# A two-helix minibinder against an ArsR-type domain

The starting design is a 66-residue minibinder that lays two helices against an HTH ArsR-type domain-containing protein from Spirochaetales.

Target sequence: MSDLNTFFNLASDETRLRLIILLSQEELCVCQLCGILNLSQPKVSKHLAKLRAAEYVKTKQKGKFIFYSLNIKNTIITNMIKDIFLHLKEYPSLKEDNNRLAIKDTFLTMCTCNTNF

Starting design: NEEEKSELIFRIKFRKRMASWNIEELRELEKAGKKEDRKEIAYLKRAIKYLKKKIKKLIKELKKLQ

Folding the sequences together gives this model.
Amino acid sequence: MSDLNTFFNLASDETRLRLIILLSQEELCVCQLCGILNLSQPKVSKHLAKLRAAEYVKTKQKGKFIFYSLNIKNTIITNMIKDIFLHLKEYPSLKEDNNRLAIKDTFLTMCTCNTNF
Amino acid sequence: NEEEKSELIFRIKFRKRMASWNIEELRELEKAGKKEDRKEIAYLKRAIKYLKKKIKKLIKELKKLQ
């Protein structure tokens, strides 16, 4: 019961819902998330911290980048996420976010993870 | 390993559905032939290509489990 309440509370925010949907499909770093969502890094990082505190995302370091992926095991929640994907056409902003995965690597050069070289 | 197969099958299904929606939208924009749609047409083509590449990769992974 509290697991469901926690998820719904977190997912009620538009930015966190967009993050959940993207990260359920691919591992992405902060720069890629910022570029895909067209949002500032402080805003994206704030919402990632909330998802990480609930253990809904996990991290893996690959070279100089930290990649995020979804870490949700509750089957009710994962089935709802799958249902959202099957109806993504009805949610243009989510569909657009997922289409921008095609250009995700173009955002790596704009990442603040890079020093001022 | 049935969970891994089921997850791969869903990921393939989703990407095929996304590609279908993008292909339908692309066809409508091409029929209209408006100059202001040129960037969106190129973007849709790129998204469709990416989805097809991911589908091929996922199908290969699924076959390895069978």
């Amino acid at each position: 019961m509290s697991d469901l309440n926690t998820f719904f509370n977190l997912a009620s925010d538009e930015t966190r819902l967009r993050l959940i949907i993207l990260l359920s499909q691919e591992e992405l770093c902060v720069c890629q998330l910022c570029g895909i969502l067209n949002l500032s890094q402080p805003k994206v990082s704030k919402h990632l911290a909330k998802l990480r505190a609930a253990e809904y995302v996990k991290t893996k370091q690959k070279g100089k980048f930290i990649f995020y992926s979804l870490n949700i095991k509750n089957t009710i929640i994962t089935n709802m996420i799958k249902d959202i994907f099957l109806h993504l056409k009805e949610y243009p902003s989510l569909k657009e976010d997922n289409n921008r995965l095609a250009i995700k690597d173009t955002f790596l050069t704009m990442c603040t993870c890079n020093t001022n070289f | 390993n049935e969970e891994e197969k089921s997850e791969l099958i869903f990921r393939i299904k989703f990407r095929k559905r996304m590609a279908s929606w993008n292909i339908e939208e692309l066809r409508e924009l091409e029929k209209a032939g408006k100059k202001e749609d040129r960037k969106e047409i190129a973007y849709l083509k790129r998204a469709i290509k990416y989805l097809k590449k991911k589908i091929k990769k996922l199908i290969k992974e699924l076959k390895k489990l069978q």

The binder's first helix rests F10, F14, M18 and W21 on a patch around target F85, L86 and L88, with salt bridges to nearby lysines. Its second helix covers target E96 to I103 and reaches target E26.

All structures and binding outcomes here come from prediction, not measurement. Each mutant is made from the template, the best design so far, and compared with it. Substituted residues are always the binder's, and their contact partners are the target's.

## E7→D/R17→M/Y50→L

E7 pairs with target K82, R17 hydrogen-bonds to the L86 backbone, and Y50 bonds to E26 while covering L101 and A102. The mutant may well bind far less tightly than the template. No reliable pose emerges; the loss of hydrogen-bonding groups on both helices is a possible cause.

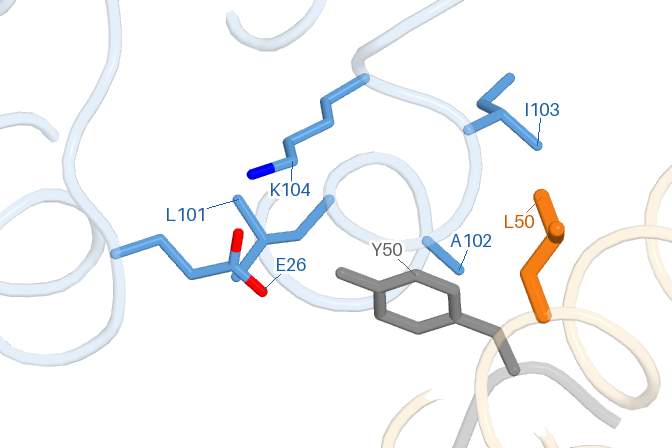
Y50→L near target E26, L101 and A102, with the old side chain gray, the new one orange and target residues blue. Only one of the repeated predictions is pictured each time, with dashes for its possible hydrogen bonds; some don't hold up in repeat predictions, and the text doesn't count them.

## F10→A/F14→L/N22→S/L51→Q

F10 rests on target K82 and L86, and F14 on Q25, F85 and L88. N22 bonds to K95 and N99, which L51 grazes. Predicted binding deteriorates sharply. The binder finds no settled position, perhaps because removing both rings strips away much of its nonpolar face.

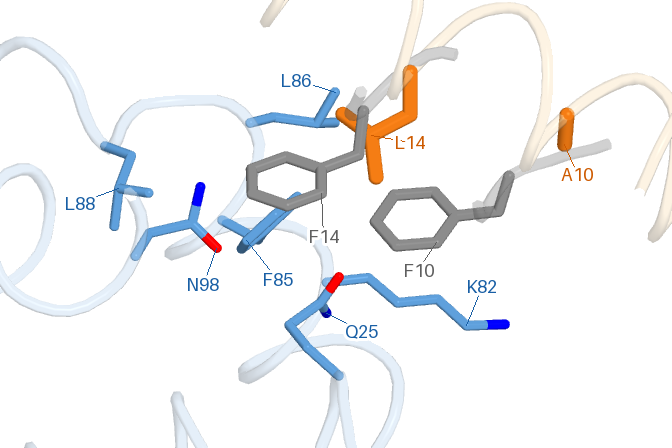
F14→L and F10→A near target K82, F85, L86 and L88.

## N22→S/E24→Y/R46→F/A47→V

N22 bonds to target K95 and N99, E24 pairs with K89, R46 leans on I103, and A47 sits against N99. These substitutions render the binder much less sticky in the model. The pose is uncertain, though serine may be too short and branched valine too bulky beside N99.

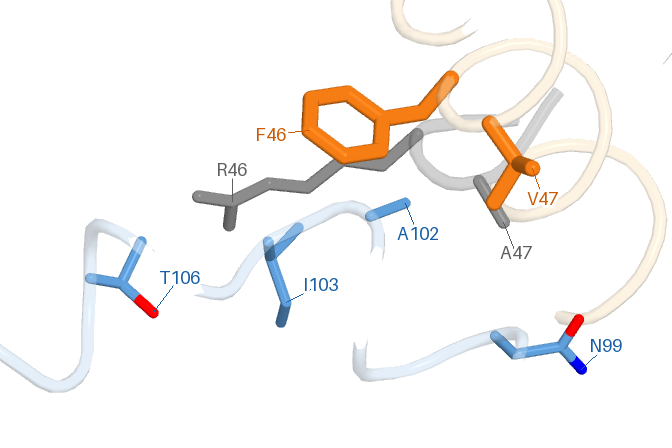
R46→F and A47→V near target N99, A102 and I103.

## E7→S/R17→V/Y50→F

E7, R17 and Y50 make polar links to target K82, the L86 backbone and E26, respectively. This mutant is predicted to be a far worse binder than the template. It has no dependable pose. Phenylalanine keeps the ring but lacks the hydroxyl, and neither serine nor valine is likely to replace the other links.

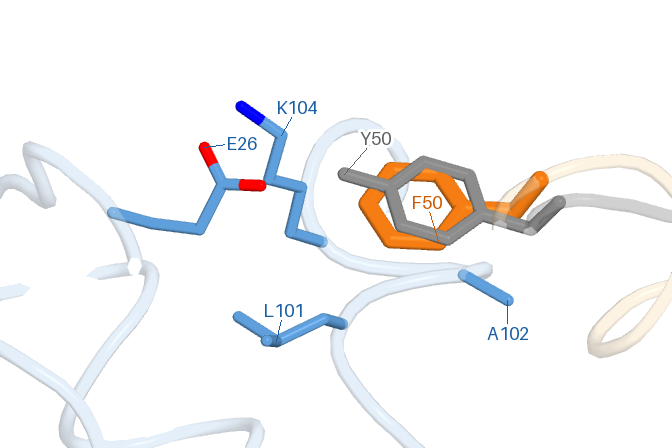
Y50→F near target E26, L101, A102 and K104.

## E7→K/F14→L/M18→I/L51→S

E7 pairs with target K82, F14 covers Q25, F85 and L88, M18 lies along K95, N98 and N99, and L51 brushes N99. With these substitutions, the binder may well bind far less avidly. K7, now matching the charge of target K82, makes no lasting contact, nor does S51. L14 keeps only F85 and I18 touches only L88, suggesting that these side chains underfill the site.

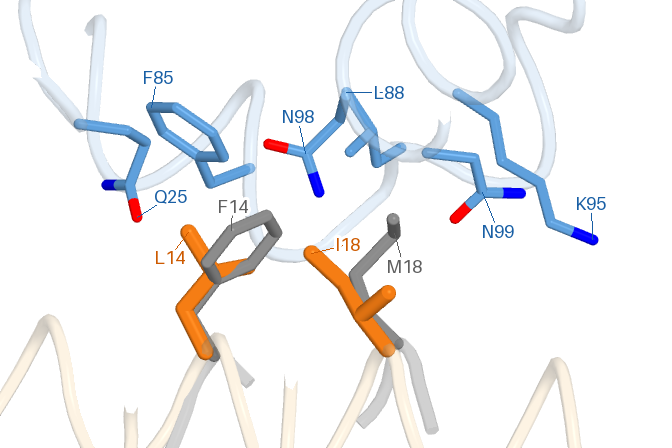
F14→L and M18→I near target F85, L88, K95 and N98.

## F10→Y/R11→K/R15→Y

F10 lies on target K82 and L86, R11 skims S24 and Q25, and R15 bonds to Q25. The mutant is expected to bind much less tightly than the template. Without a trustworthy pose, contacts cannot explain the drop.

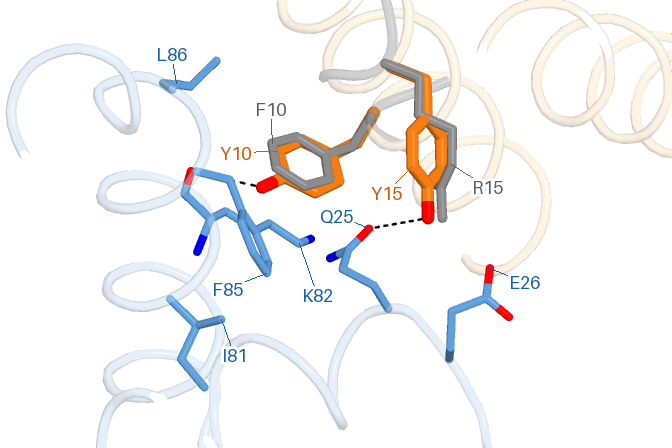
F10→Y and R15→Y near target Q25, K82 and L86.

## R17→Q/M18→F/K49→R

R17 bonds to the backbone of target L86 and rests against that residue. M18 meets K95, N98 and N99, while K49 has no steady partner. Predicted binding improves, and this mutant becomes the template. Q17 preserves the backbone bond, and R49 stays unengaged. F18 keeps methionine's partners and adds L88, so the ring plausibly fills the site better, although it is not tested alone.

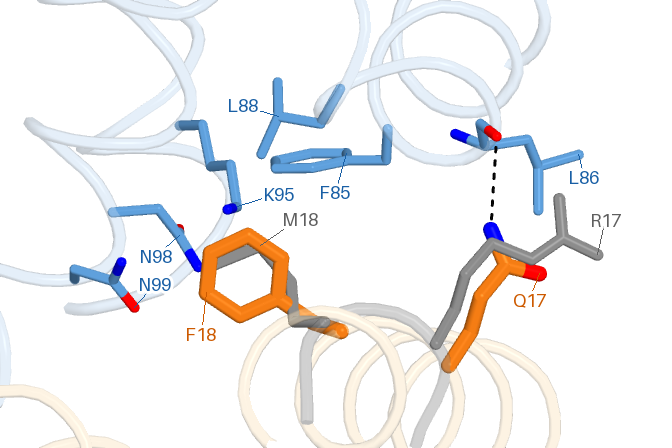
M18→F and R17→Q near target L86, L88, K95 and N98.

## F14→Y/W21→E/Y43→H

F14 covers target Q25, F85 and L88, and W21 lies on L88 and K89. Y43 bonds to E96 and the R100 backbone. The substitutions leave the binder about as sticky in the model, and the template stays. Y14 gains a bond to Q25 but loses L88, E21 retains K89, and H43 still bonds to E96. Gains and losses may cancel.

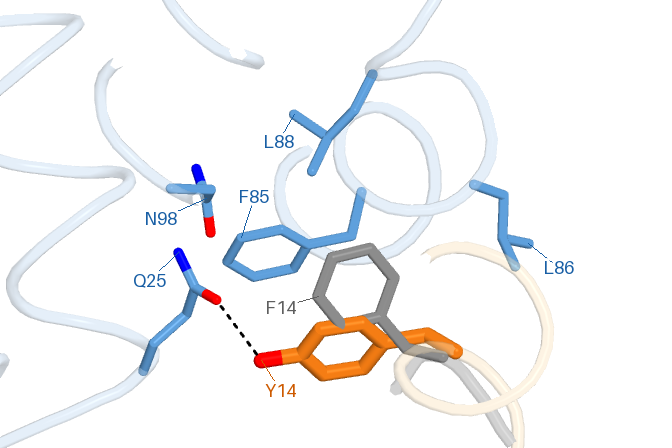
F14→Y near target Q25, F85 and L88.

## I9→R/Q17→R/Y43→M/I59→T

I9 and I59 have no lasting target contact. Q17 bonds to the target L86 backbone, and Y43 engages E96, N99 and R100. The mutant is a better binder by prediction and becomes the template. R17 keeps the backbone bond, while M43 trades tyrosine's hydrogen bonds for nonpolar contact with I103. Binder W21 gains target H87, and N22 bonds to K95. R9 and T59 make no steady contact, and no single substitution can be credited.

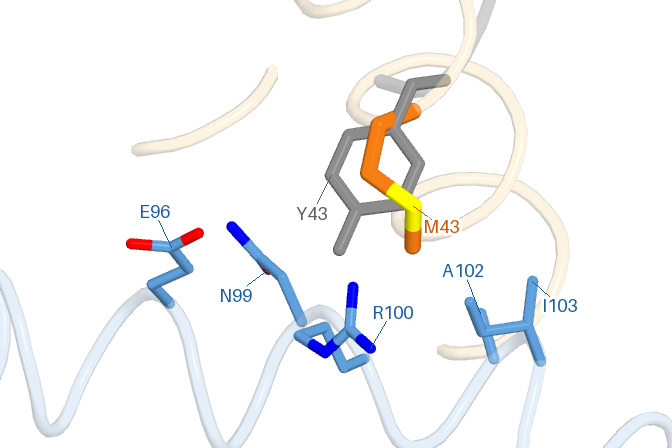
Y43→M near target E96, R100 and I103.

## K13→A/R15→H/A47→T

K13 grazes target L86, R15 bonds to Q25, and A47 sits against N99. With these substitutions, the binder may well bind much less avidly. A13 loses touch, but H15 keeps the Q25 bond and T47 adds one to the N99 backbone. Binder N22 and Y50 lose their bonds to target K95 and K104. Threonine's branch may nudge the helix, though the contacts hardly explain so large a drop.

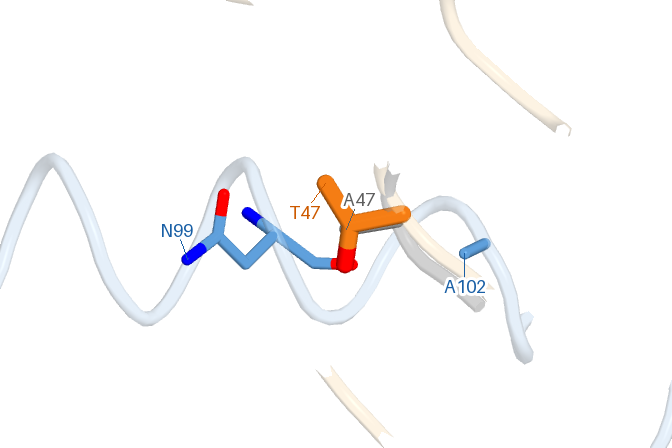
A47→T near target N99 and A102.

## F10→D/N22→H/A47→Q

F10 covers target K82 and L86, N22 bonds to K95 and N99, and A47 abuts N99. The mutant may well bind far less tightly than the template. No convincing pose results. Aspartate puts charge against a leucine, and the two larger side chains could crowd N99.

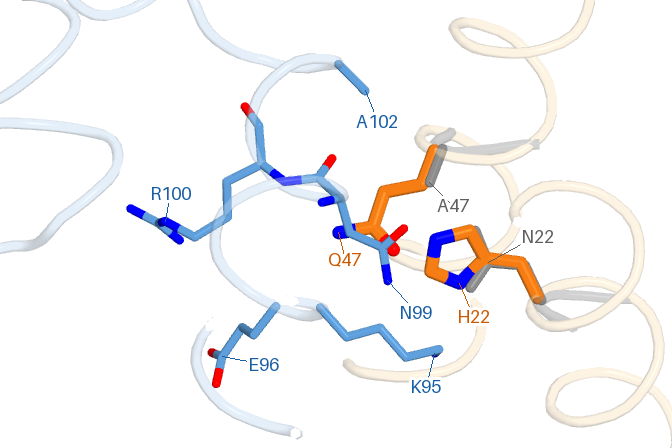
A47→Q and N22→H near target K95 and N99, with the mutant overlaid on the template's pose.

## F14→M/R17→M/Y50→F

F14 spans target Q25, F85 and L88, R17 bonds to the L86 backbone, and Y50 bonds to E26 and K104. Computed binding deteriorates greatly. M14 touches F85 and L86, M17 only brushes L86, and F50 still packs but cannot hydrogen-bond. Binder W21 also slips off target L86 and H87. Nonpolar contact seems a poor replacement for the lost polar links.

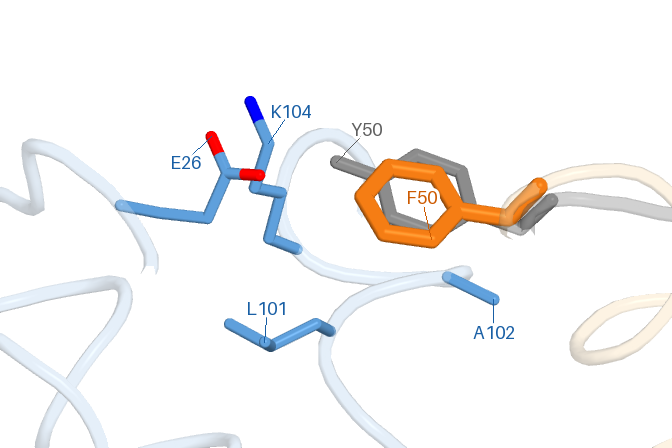
Y50→F near target E26, L101, A102 and K104.

## F14→W/R46→A/A47→S

F14 rests on target Q25, F85 and L88, R46 skims A102 and I103, and A47 meets N99. These substitutions render the binder stickier in the model, giving a new template. W14 keeps phenylalanine's partners and adds a bond to Q25, which its indole NH can supply. S47 bonds to N99 with little added bulk, and A46 just reaches A102. Binder M43 gains target N99 and R100. Any of these changes may contribute.

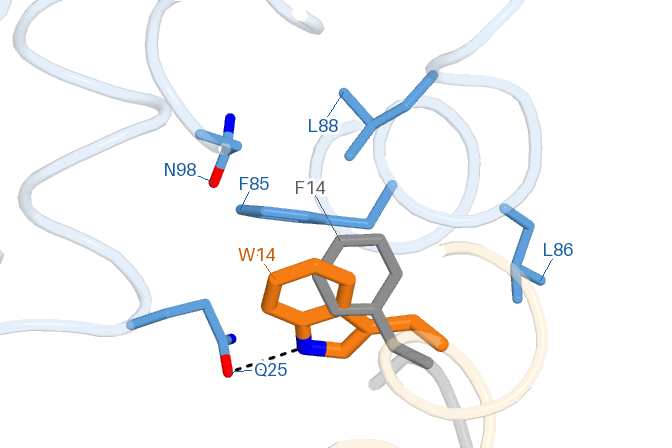
F14→W near target Q25, F85 and L88.

## R11→Y/W14→V/K54→H

R11 grazes target Q25, W14 bonds to Q25 and covers F85 and L88, and K54 pairs with E26. The mutant is expected to be a much worse binder than the template. Y11 remains peripheral, V14 reaches only F85, and H54 scarcely meets E26. Losing a large ring and a salt bridge together probably accounts for this.

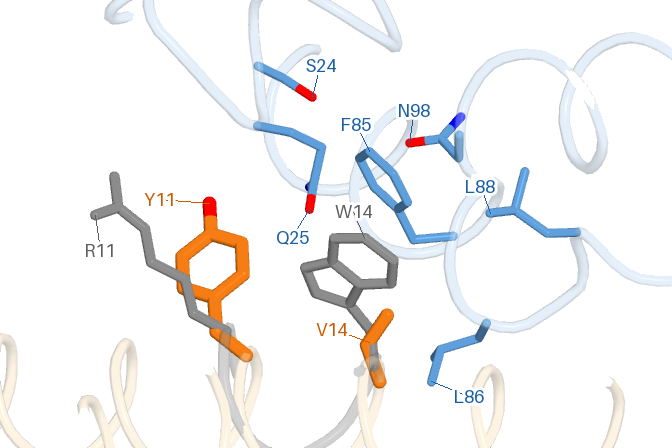
W14→V and R11→Y near target S24, Q25, F85 and L88.

## F18→L/N22→A/L44→N

F18 lies among target L88, K95, N98 and N99. N22 bonds to N99, which L44 brushes. With these substitutions, the binder may well bind far less avidly. Its placement is unresolved; leucine probably covers less than the ring, and alanine cannot supply the bond.

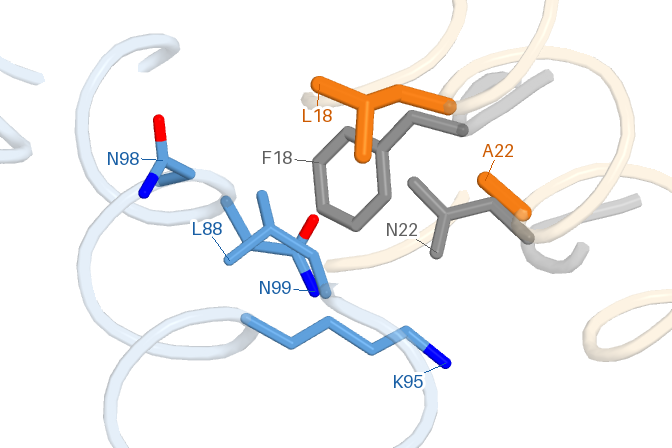
F18→L and N22→A near target L88, K95, N98 and N99.

## R15→K/F18→H/N22→E

R15 bonds to target Q25, F18 spans L88, K95, N98 and N99, and N22 bonds to N99. The mutant is predicted to bind much less tightly than the template. No credible pose is found. Histidine, smaller and more polar than phenylalanine, may suit L88 poorly.

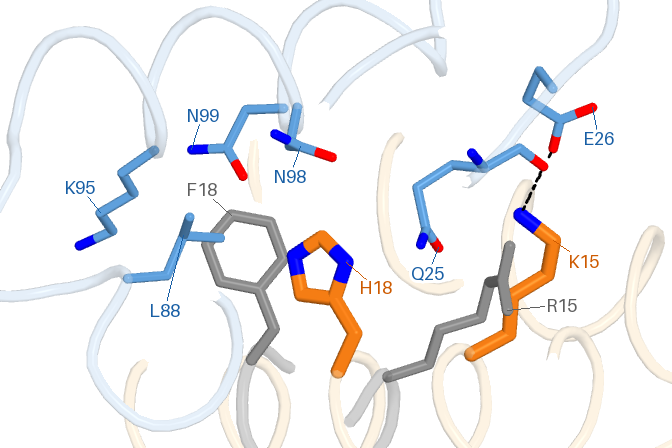
F18→H and R15→K near target Q25, L88 and N98.

## R15→H/F18→W/N22→A

R15 and N22 bond to target Q25 and N99, while F18 sits between L88 and the K95–N99 stretch. Modelled binding deteriorates steeply. H15 only grazes Q25, A22 disengages, and W18 keeps just L88 and N98. Binder W14 loses its Q25 bond, and F10 and K13 leave L86, suggesting a displaced first helix.

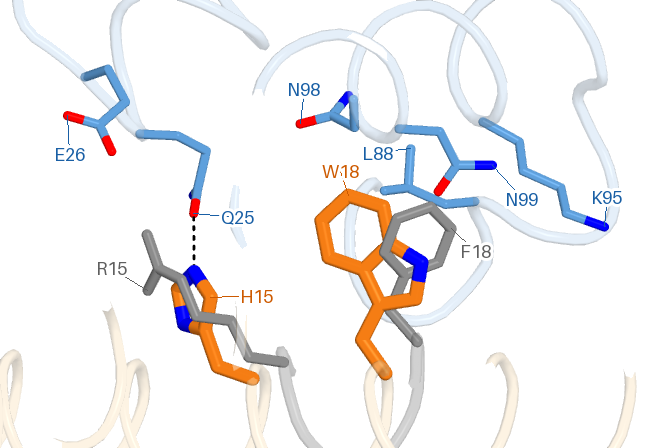
F18→W and R15→H near target Q25, L88 and N98.

## E7→L/F10→L/F18→W

E7 pairs with target K82, F10 covers K82 and L86, and F18 contacts L88, K95, N98 and N99. These substitutions render the binder far less sticky in the model. L7 has no steady partner, L10 keeps only K82, and W18 touches L88 and bonds to N99. Binder W14 again loses its Q25 bond, and R17 loses its L86 bond. Tryptophan may be too large at position 18.

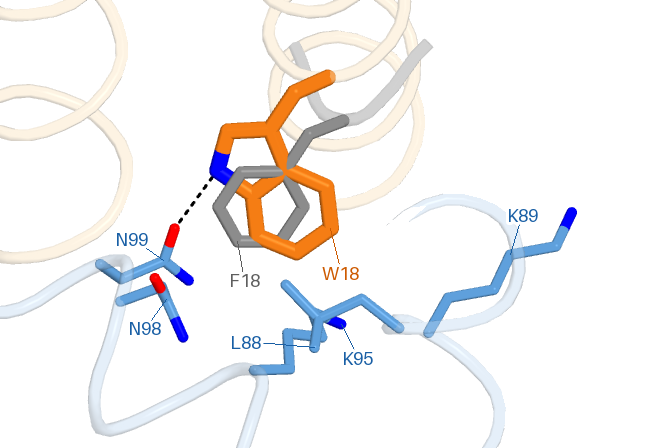
F18→W near target L88, K95, N98 and N99.

## What the target wants

The best design is the F14→W/R46→A/A47→S mutant, which also carries I9→R, M18→F, Y43→M, K49→R and I59→T. It is predicted to bind far better than the starting design, with a confidently modelled interface.

Final design: NEEEKSELRFRIKWRKRFASWNIEELRELEKAGKKEDRKEIAMLKASIRYLKKKIKKLTKELKKLQ

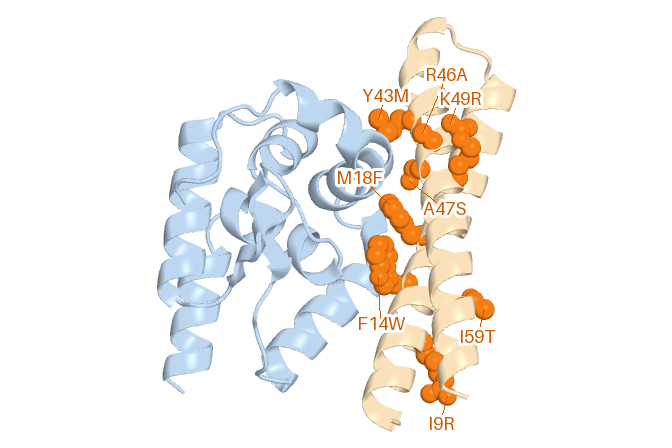
The final complex, with the target pale blue, the binder pale orange and side chains that differ from the start as orange spheres.

Because substitutions come in groups, each preference is an inference. The predictions favor an aromatic face on the binder's first helix: F10 on target K82 and L86, W14 across Q25, F85 and L88, and F18 between L88 and N98. W21 extends this face, although one mutant tolerates glutamate there. On the second helix, they favor flexible, nonpolar M43 against target I103 and a small residue, serine or alanine, at position 47 beside N99.

They also favor keeping the polar links: binder E7 to target K82, R15 to Q25, arginine or glutamine at 17 to the L86 backbone, N22 to N99, and both the Y50 hydroxyl and K54 to E26. The choices to avoid, seen only in mutants predicted to bind worse, are aliphatic residues at binder positions 10, 14 and 17, isoleucine, leucine, histidine or tryptophan at 18, branched or long side chains at 47, and the replacements tried for N22 and Y50.